Side-chain changes in a minibinder against a chagasin domain

A tryptophan, with its broad aromatic ring, sat in a loop at one end of the binding site on the target, a proteinase inhibitor I42 chagasin domain-containing protein from Malikia. The site continued over another loop and along a set of strands, and an 82-residue helical minibinder lay across it. Every structure here was predicted, and every verdict on binding was computed from those structures rather than measured.

Target sequence: MPKTYTREQARIGVRAGEQFTVELESNPTTGYQWQPDFDPAALRLVGRDFSLARAAAGAAMAVGGGGIERFRFESLAAGTSRLSFAYQRAWEPGVRDQAQFEINAAG

Starting binder: QEILDRMRRRFPTAESLLAEVDRAARRDPEFARKAEIAAEEFRRLAGQPLDDEESRAQYAFYRTQLFGLLAGYEQRERRRRQ

Here is the predicted structure of the unmutated complex.
Amino acid sequence: MPKTYTREQARIGVRAGEQFTVELESNPTTGYQWQPDFDPAALRLVGRDFSLARAAAGAAMAVGGGGIERFRFESLAAGTSRLSFAYQRAWEPGVRDQAQFEINAAG
Amino acid sequence: QEILDRMRRRFPTAESLLAEVDRAARRDPEFARKAEIAAEEFRRLAGQPLDDEESRAQYAFYRTQLFGLLAGYEQRERRRRQ
Repeated sequence: MPKTYTREQARIGVRAGEQFTVELESNPTTGYQWQPDFDPAALRLVGRDFSLARAAAGAAMAVGGGGIERFRFESLAAGTSRLSFAYQRAWEPGVRDQAQFEINAAG
Repeated sequence: QEILDRMRRRFPTAESLLAEVDRAARRDPEFARKAEIAAEEFRRLAGQPLDDEESRAQYAFYRTQLFGLLAGYEQRERRRRQ
């Protein structure tokens, strides 16, 4: 099963050919969404989705469309690469938030 | 916010939005690559009833993503033609 990483787990260790998932908090009703930036020789984005936030232990927390963006990646080659995310509206300049990950892929 | 309202008026149906996405994808390989997952998921969701909150949220998520990609594509096309 692919491991899931959050912005607090910025170092991701995988093997070439393995998949992993990044989860980032998001509220897309405002037009803000996470935009990934990565070397396409090192990673392939194979899935992207959004889920409404849910509270632990059954309490509902999702109000106003907030939730989690998930990005599923496949590591394509051994080596170290950077995976960056910008939380922005695609039609405006400027970034409201950023997250960065270091991907270490063993061959 | 005003851009999202404008895009909703330009593309009032899923069919109209997907037609423009397909057109842009044929012209611009970078757009096609960036839009691939969102277009696929949006087409799937548009083809079924959206009868729970999660499905409606996912539909809106991909629609907004496609709006943003089209806005960026159109800005690049305007600069290229000048």

A script chose the changes, and each step applied them to the parent, meaning the best design so far. Residues belong to the binder unless marked as the target's. At the start, helix 1 touched target W91, helix 3 rested on target L45, G47 and R48, and helix 4 supplied the remaining contacts.

Step 1 made E54T, F61M and Q65K in helix 4. E54 had hydrogen-bonded to the backbone of target L52, F61 had nestled among target P28, Q33, D49, F50 and E69, and Q65 had lain against target Q33 and R48. The changes were expected to weaken binding greatly. The binder could no longer be placed reliably, perhaps because several neighboring contacts were disturbed at once.

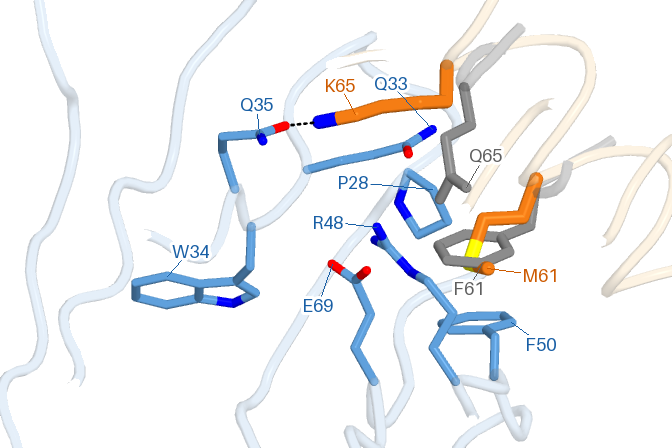
F61M and Q65K, with old side chains in gray, new ones in orange, and target residues including Q33, R48 and F50 in blue. Each close-up shows one of several predicted models, with close polar atoms joined by dashes; the text counts only contacts that most of the models share.

Step 2 made F67L and Y73F, at helix 4 positions with no lasting target contact. The predicted interface was plausibly more stable, and both changes were carried forward. Neither new residue settled against the target, but A71 now reached target W91. The helix may have shifted subtly, though the contacts did not reveal which change mattered.

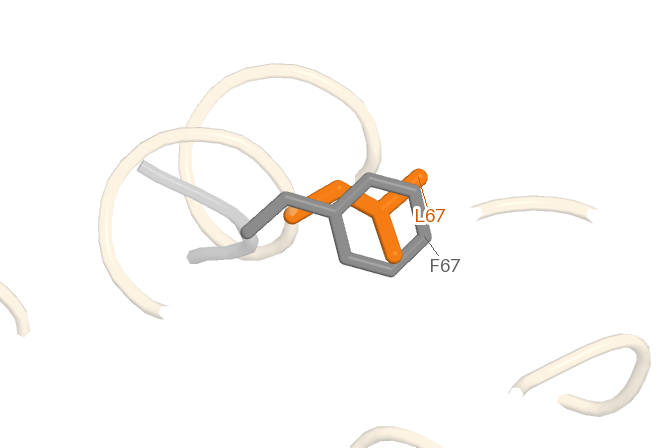
F67L, with no target residue near enough to draw.

Step 3 combined L4M in helix 1 with G68N in helix 4. L4 had leaned on target W91, while G68 had grazed target A90 and W91. One would have expected this variant to bind far more weakly than the parent. M4 kept its contact and N68 pressed on both loop residues, but A71 lost target W91. Glycine has no side chain, so asparagine may have filled space the loop needed.

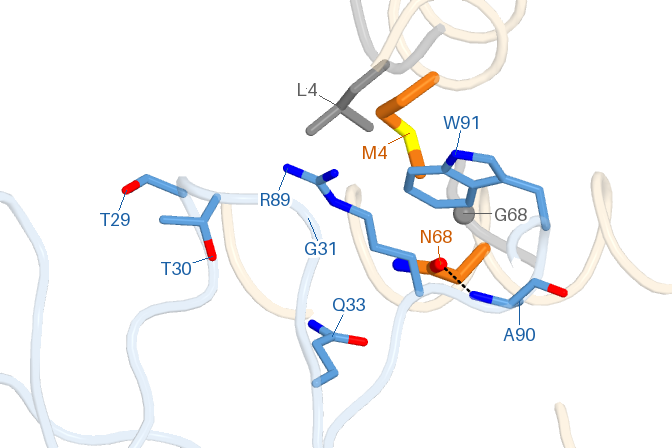
G68N and L4M near target T30, A90 and W91.

Step 4 made I3L and A57D. I3 in helix 1 had touched target W91, and A57 in helix 4 had touched target L52. My read of the prediction was a probable large loss in affinity. Both contacts persisted, leaving the result unexplained. One possibility was the cost of stripping water from a charged aspartate beside a nonpolar leucine.

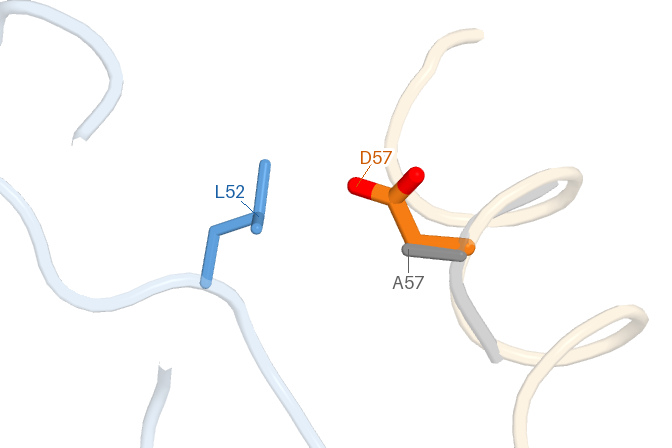
A57D beside target L52.

Step 5 made Q1E and I37R. The terminal Q1 had brushed target T30, R89 and W91, and I37 in helix 3 had covered target L45, G47 and R48. The pair was expected to weaken binding sharply. E1 stayed peripheral, R37 kept only target R48, and F61 and Y62 both lost target D49. Trading a compact hydrophobic group for a positive charge beside another arginine may have unsettled the strand contacts.

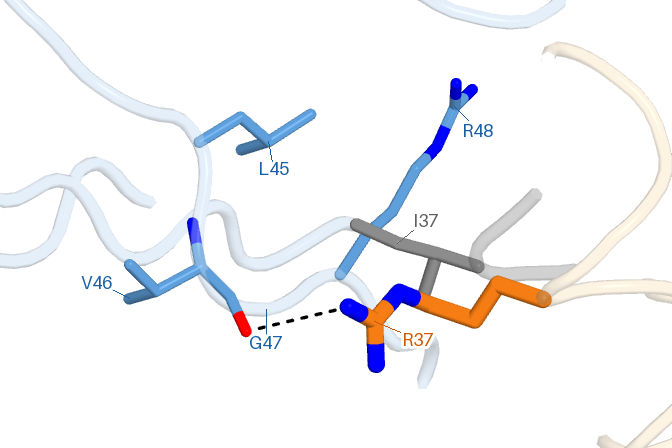
I37R with target L45, V46, G47 and R48.

Step 6 made F61N and G72Y in helix 4. F61 had occupied the patch around target Q33 and F50, and G72 had skimmed target A90 and W91. The modelled interface was plausibly far less stable. No dependable bound arrangement emerged. Removing the central ring, adding a ring beside the loop, or both could have been responsible.

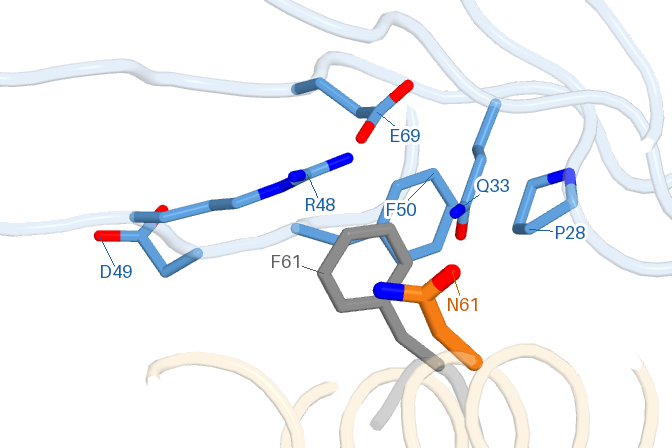
F61N among target P28, Q33, F50 and E69.

Step 7 made E54Q and T64I in helix 4. In this parent, E54 had hydrogen-bonded to target S51, and T64 had only brushed target P28, G31 and Q33. One would have expected the variant to bind more tightly, and it became the new parent. Q54 lay against target L52 and hydrogen-bonded to its backbone, while I64 reached target T29. A neutral amide is cheaper to bury than a carboxylate, and isoleucine offers more nonpolar surface than threonine, so either might have helped.

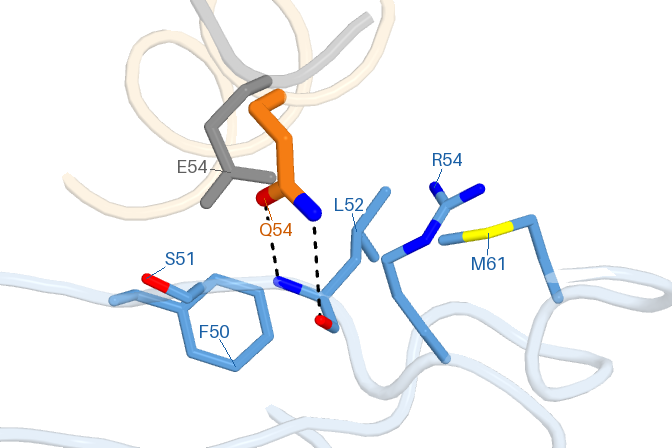
E54Q near target F50, S51 and L52.

Step 8 made Q54E and F61H. Q54 had held the backbone of target L52, and F61 had spanned its central patch. My read was a probable steep loss in predicted affinity. E54 still bonded to that backbone, but H61 retained only target F50 and E69, and Y62 lost target D49. The smaller, more polar histidine ring probably filled the patch poorly, although the restored charge at 54 could have contributed.

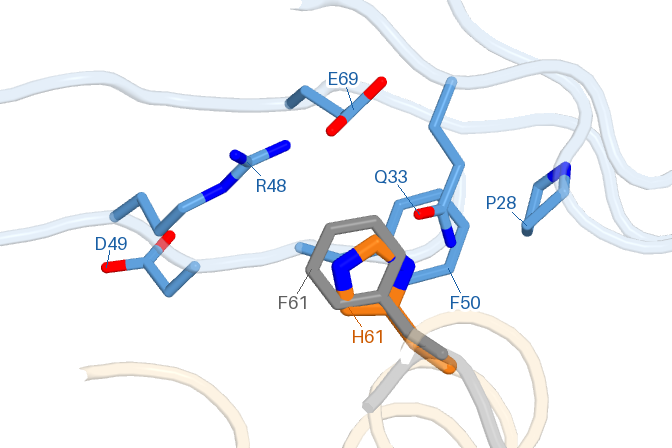
F61H with target Q33, D49, F50 and E69.

Step 9 repeated Q54E and F61H on the same parent and added L67F, where leucine had made no steady contact. This set was expected to weaken binding greatly. E54 behaved as before and F67 stayed off the target. H61 now kept target Q33, including the hydrogen bond from its own backbone, but still lacked target P28 and D49. Preserving that bond was apparently not enough.

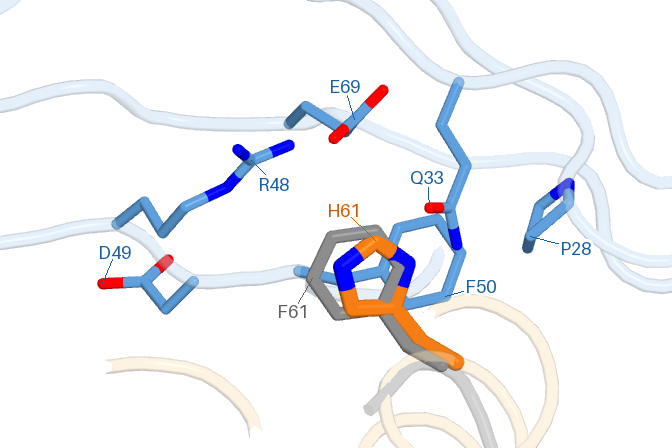
F61H with target P28, Q33, D49 and F50.

Step 10 made R8L in helix 1 and E53Y in helix 4. R8 had grazed target T29, and E53 had rested on target L52. The computed interface was plausibly less stable. L8 made no lasting contact and Y53 scarcely reached target L52, though Q54 gained target S51. The rigid ring may have fitted less well than a flexible chain, or the arginine may have been missed.

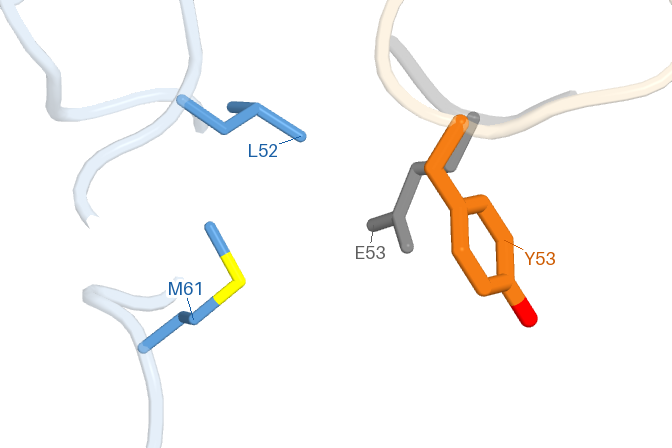
E53Y near target L52 and M61.

Step 11 shortened two helix 4 residues with I64V and Q75N. I64 had touched target T29, while Q75 had lain against target W91 and hydrogen-bonded to its backbone. One would have expected about equally tight binding, and the parent was retained. V64 only skimmed target P28, G31 and Q33, and N75 kept just the hydrogen bond. The packing that disappeared therefore seemed to matter little.

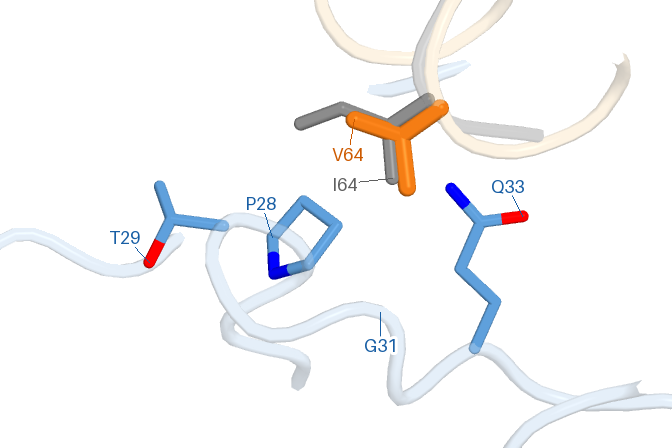
I64V near target P28, T29, G31 and Q33.

Step 12 made I37F, F42L and Q54D. I37 had covered target L45, G47 and R48, F42 in helix 3 had stayed clear of the target, and Q54 had bonded to target L52. I read the prediction as probably a large loss in affinity. F37 lost target L45, L42 remained apart, and D54 hardly reached the strand. I64 gained target P28, but F61 and Y62 lost target D49. Aspartate was likely too short, and phenylalanine perhaps too bulky.

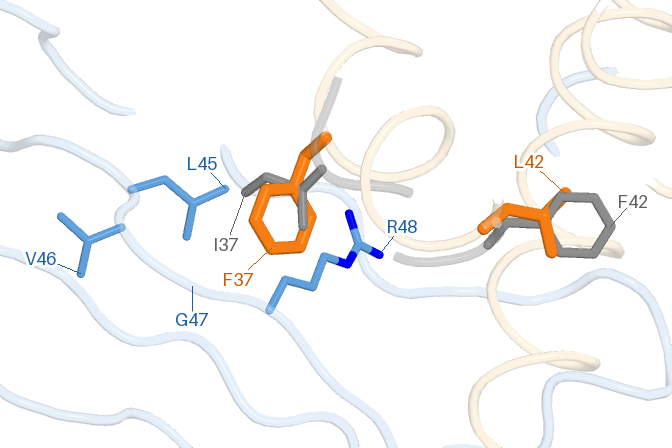
I37F and F42L with target L45, V46, G47 and R48.

Step 13 made I37M, F61M and G72H. The old residues had met the target around L45, around F50 and, faintly, at A90 and W91, respectively. The changes were expected to weaken binding severely. M37 lost target L45, M61 lost target E69, and Y62 lost target D49. H72 hydrogen-bonded to the backbone of target A90, yet A71's packing and Q75's bond to target W91 vanished. The new bond may have come at the expense of the surrounding fit.

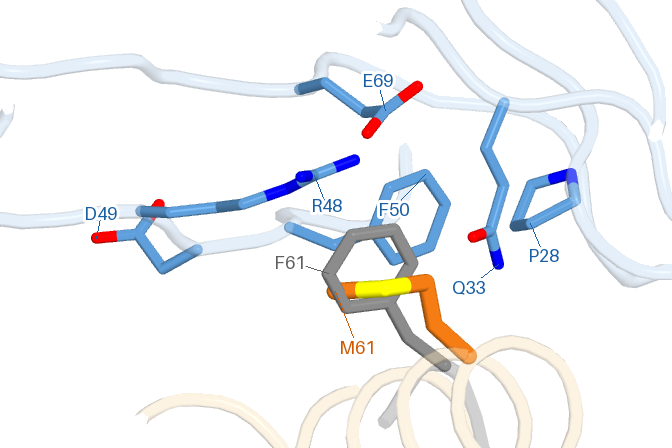
F61M among target P28, Q33, F50 and E69.

Step 14 made F61H, G68V and G72W. F61 had filled the central patch, and both glycines had lightly touched target A90 and W91. The predicted interface was plausibly much less stable. There was no trustworthy placement to inspect. Crowding at the loop was a reasonable guess, but F61H had already accompanied large losses with both glycines intact.

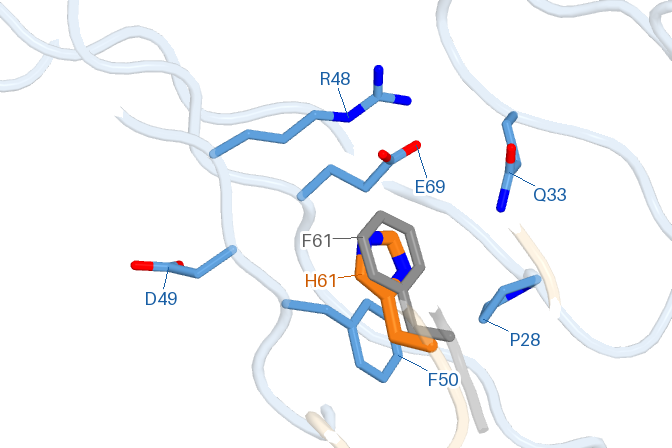
F61H near target Q33, R48, F50 and E69.

Step 15 made K34L and I37R in helix 3. K34 had brushed target Q35, and I37 had sat on target L45, G47 and R48. One would have expected weaker binding than the parent's. R37 touched target G47 and hydrogen-bonded to the backbone of target L45 and V46, and I64 gained target P28. However, F61 and Y62 again lost target D49, suggesting that position 37 influenced how helix 4 was seated.

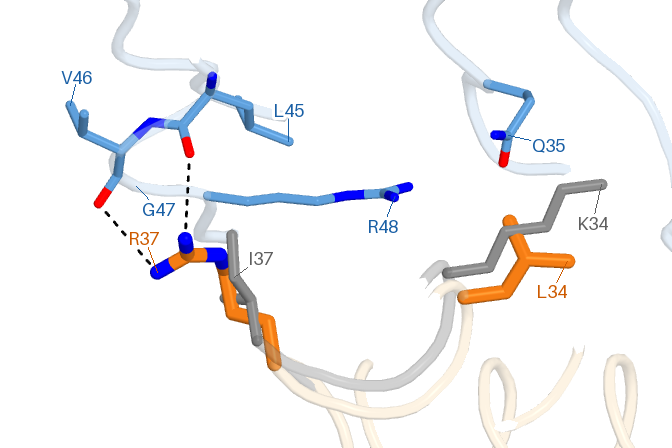
I37R and K34L near target Q35, L45, V46 and G47.

Step 16 made Q58E, F61L and G68D in helix 4. Q58 had hydrogen-bonded to the backbone of target F50, F61 had packed alongside, and G68 had skimmed target A90 and W91. My read was a probable major loss in computed affinity. The complex was too uncertain to yield contacts. Glutamate cannot normally donate a hydrogen bond as glutamine does, leucine lacks a flat ring, and aspartate added charge beside the loop, so each was suspect.

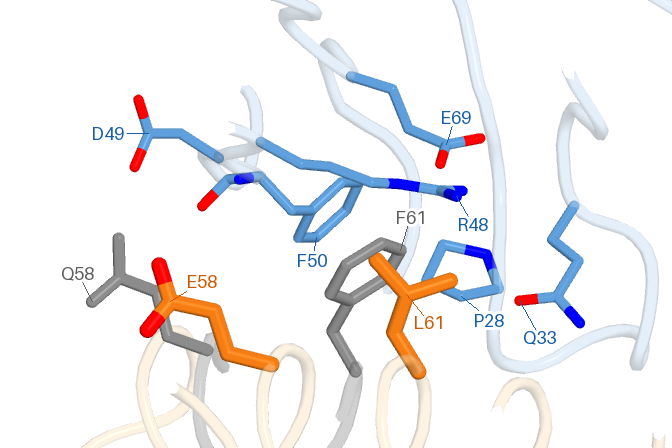
F61L and Q58E near target Q33, D49 and F50.

Step 17 made F61N and Y62F. Next to F61 and its broad patch, Y62 had touched target D49 and hydrogen-bonded to the backbone of target R48. The pair was expected to weaken binding. N61 kept only target P28 and F50, while F62, lacking the hydroxyl, lay on target R48 and D49 without the bond. I64 gained target P28 and Q65 bonded to target R48, which may explain why the loss was milder than in other variants that replaced F61.

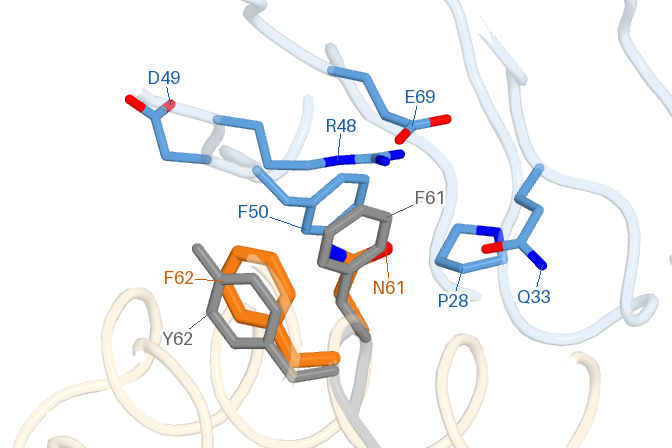
F61N and Y62F with target P28, R48, D49 and F50.

Step 18 made E53M and Q65N. E53 had rested on target L52, and Q65 had touched and hydrogen-bonded to target Q33. The modelled interface was plausibly as stable as before, so the parent stayed. Both replacements reproduced the old contacts, and Q54 picked up target S51. Neither the charge at 53 nor the extra length at 65 appeared essential.

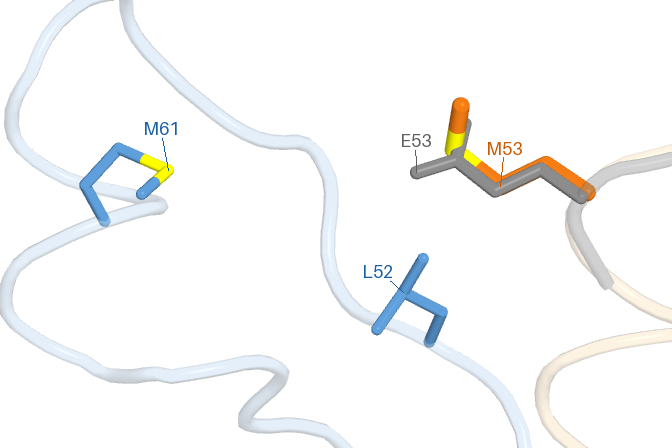
E53M near target L52 and M61.

Step 19 made I3V, R63E and G72A. I3 had leaned on target W91, R63 in helix 4 had lacked any steady contact, and G72 had grazed target A90 and W91. One would have expected tighter binding than the parent's, and the changes were kept. V3 still met target W91, E63 stayed off the target, and A72 settled against target A90 and W91. L4 gained target T30 while I37 lost target R48. Alanine, which also favors helices, may have filled a small gap, although its effect was not isolated.

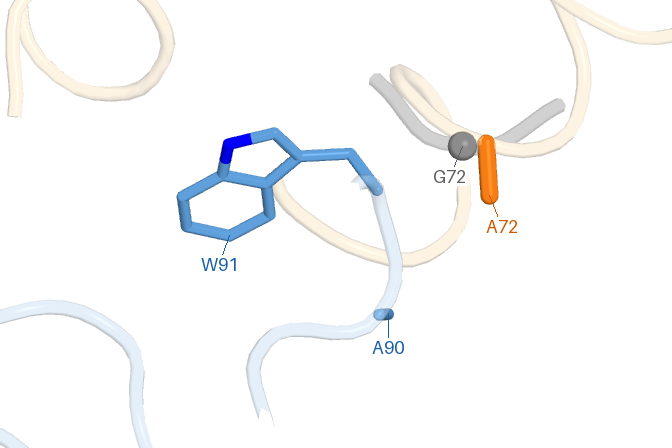
G72A beside target A90 and W91.

That variant was the best overall, carrying I3V, E54Q, R63E, T64I, F67L, G72A and Y73F. It was predicted to bind far better than the starting design, with a confidently modelled interface.

Final binder: QEVLDRMRRRFPTAESLLAEVDRAARRDPEFARKAEIAAEEFRRLAGQPLDDEQSRAQYAFYEIQLLGLLAAFEQRERRRRQ

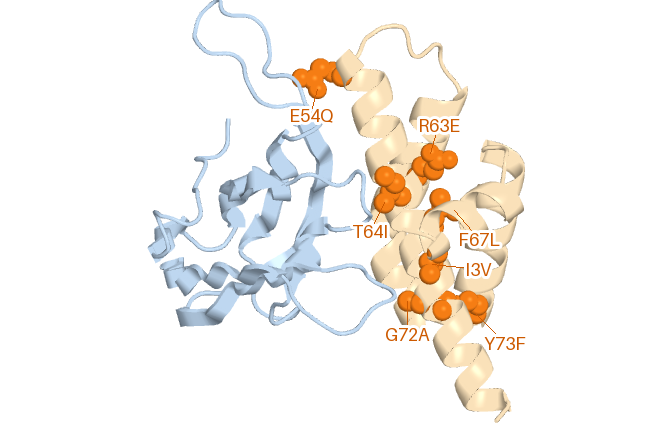
The final complex, with the target in pale blue, the binder in pale orange, and side chains that differ from the start as orange spheres.

At the center of the site, the predictions favored phenylalanine at binder position 61, spread across target P28, Q33, R48, D49, F50 and E69. Every variant replacing it fared worse, though each carried other changes too. Along the strand, they favored side chains able to donate hydrogen bonds to the target backbone: Q54, Q58 and Y62, reaching target L52, F50 and R48. Isoleucine at 37 and alanine at 57 supplied compact nonpolar packing, while positions 53, 64, 65 and 75 tolerated some substitutions.

Around target W91, the predictions favored aliphatic residues at 3 and 4, glycine at 68, and alanine at 71 and 72. With the caution that changes always came in groups, they argued against larger side chains at 68, aromatic rings at 72, acidic residues at 54, 57 and 58, and long or bulky replacements at 37. Close fit across the whole site seemed to count for more than any added hydrogen bond.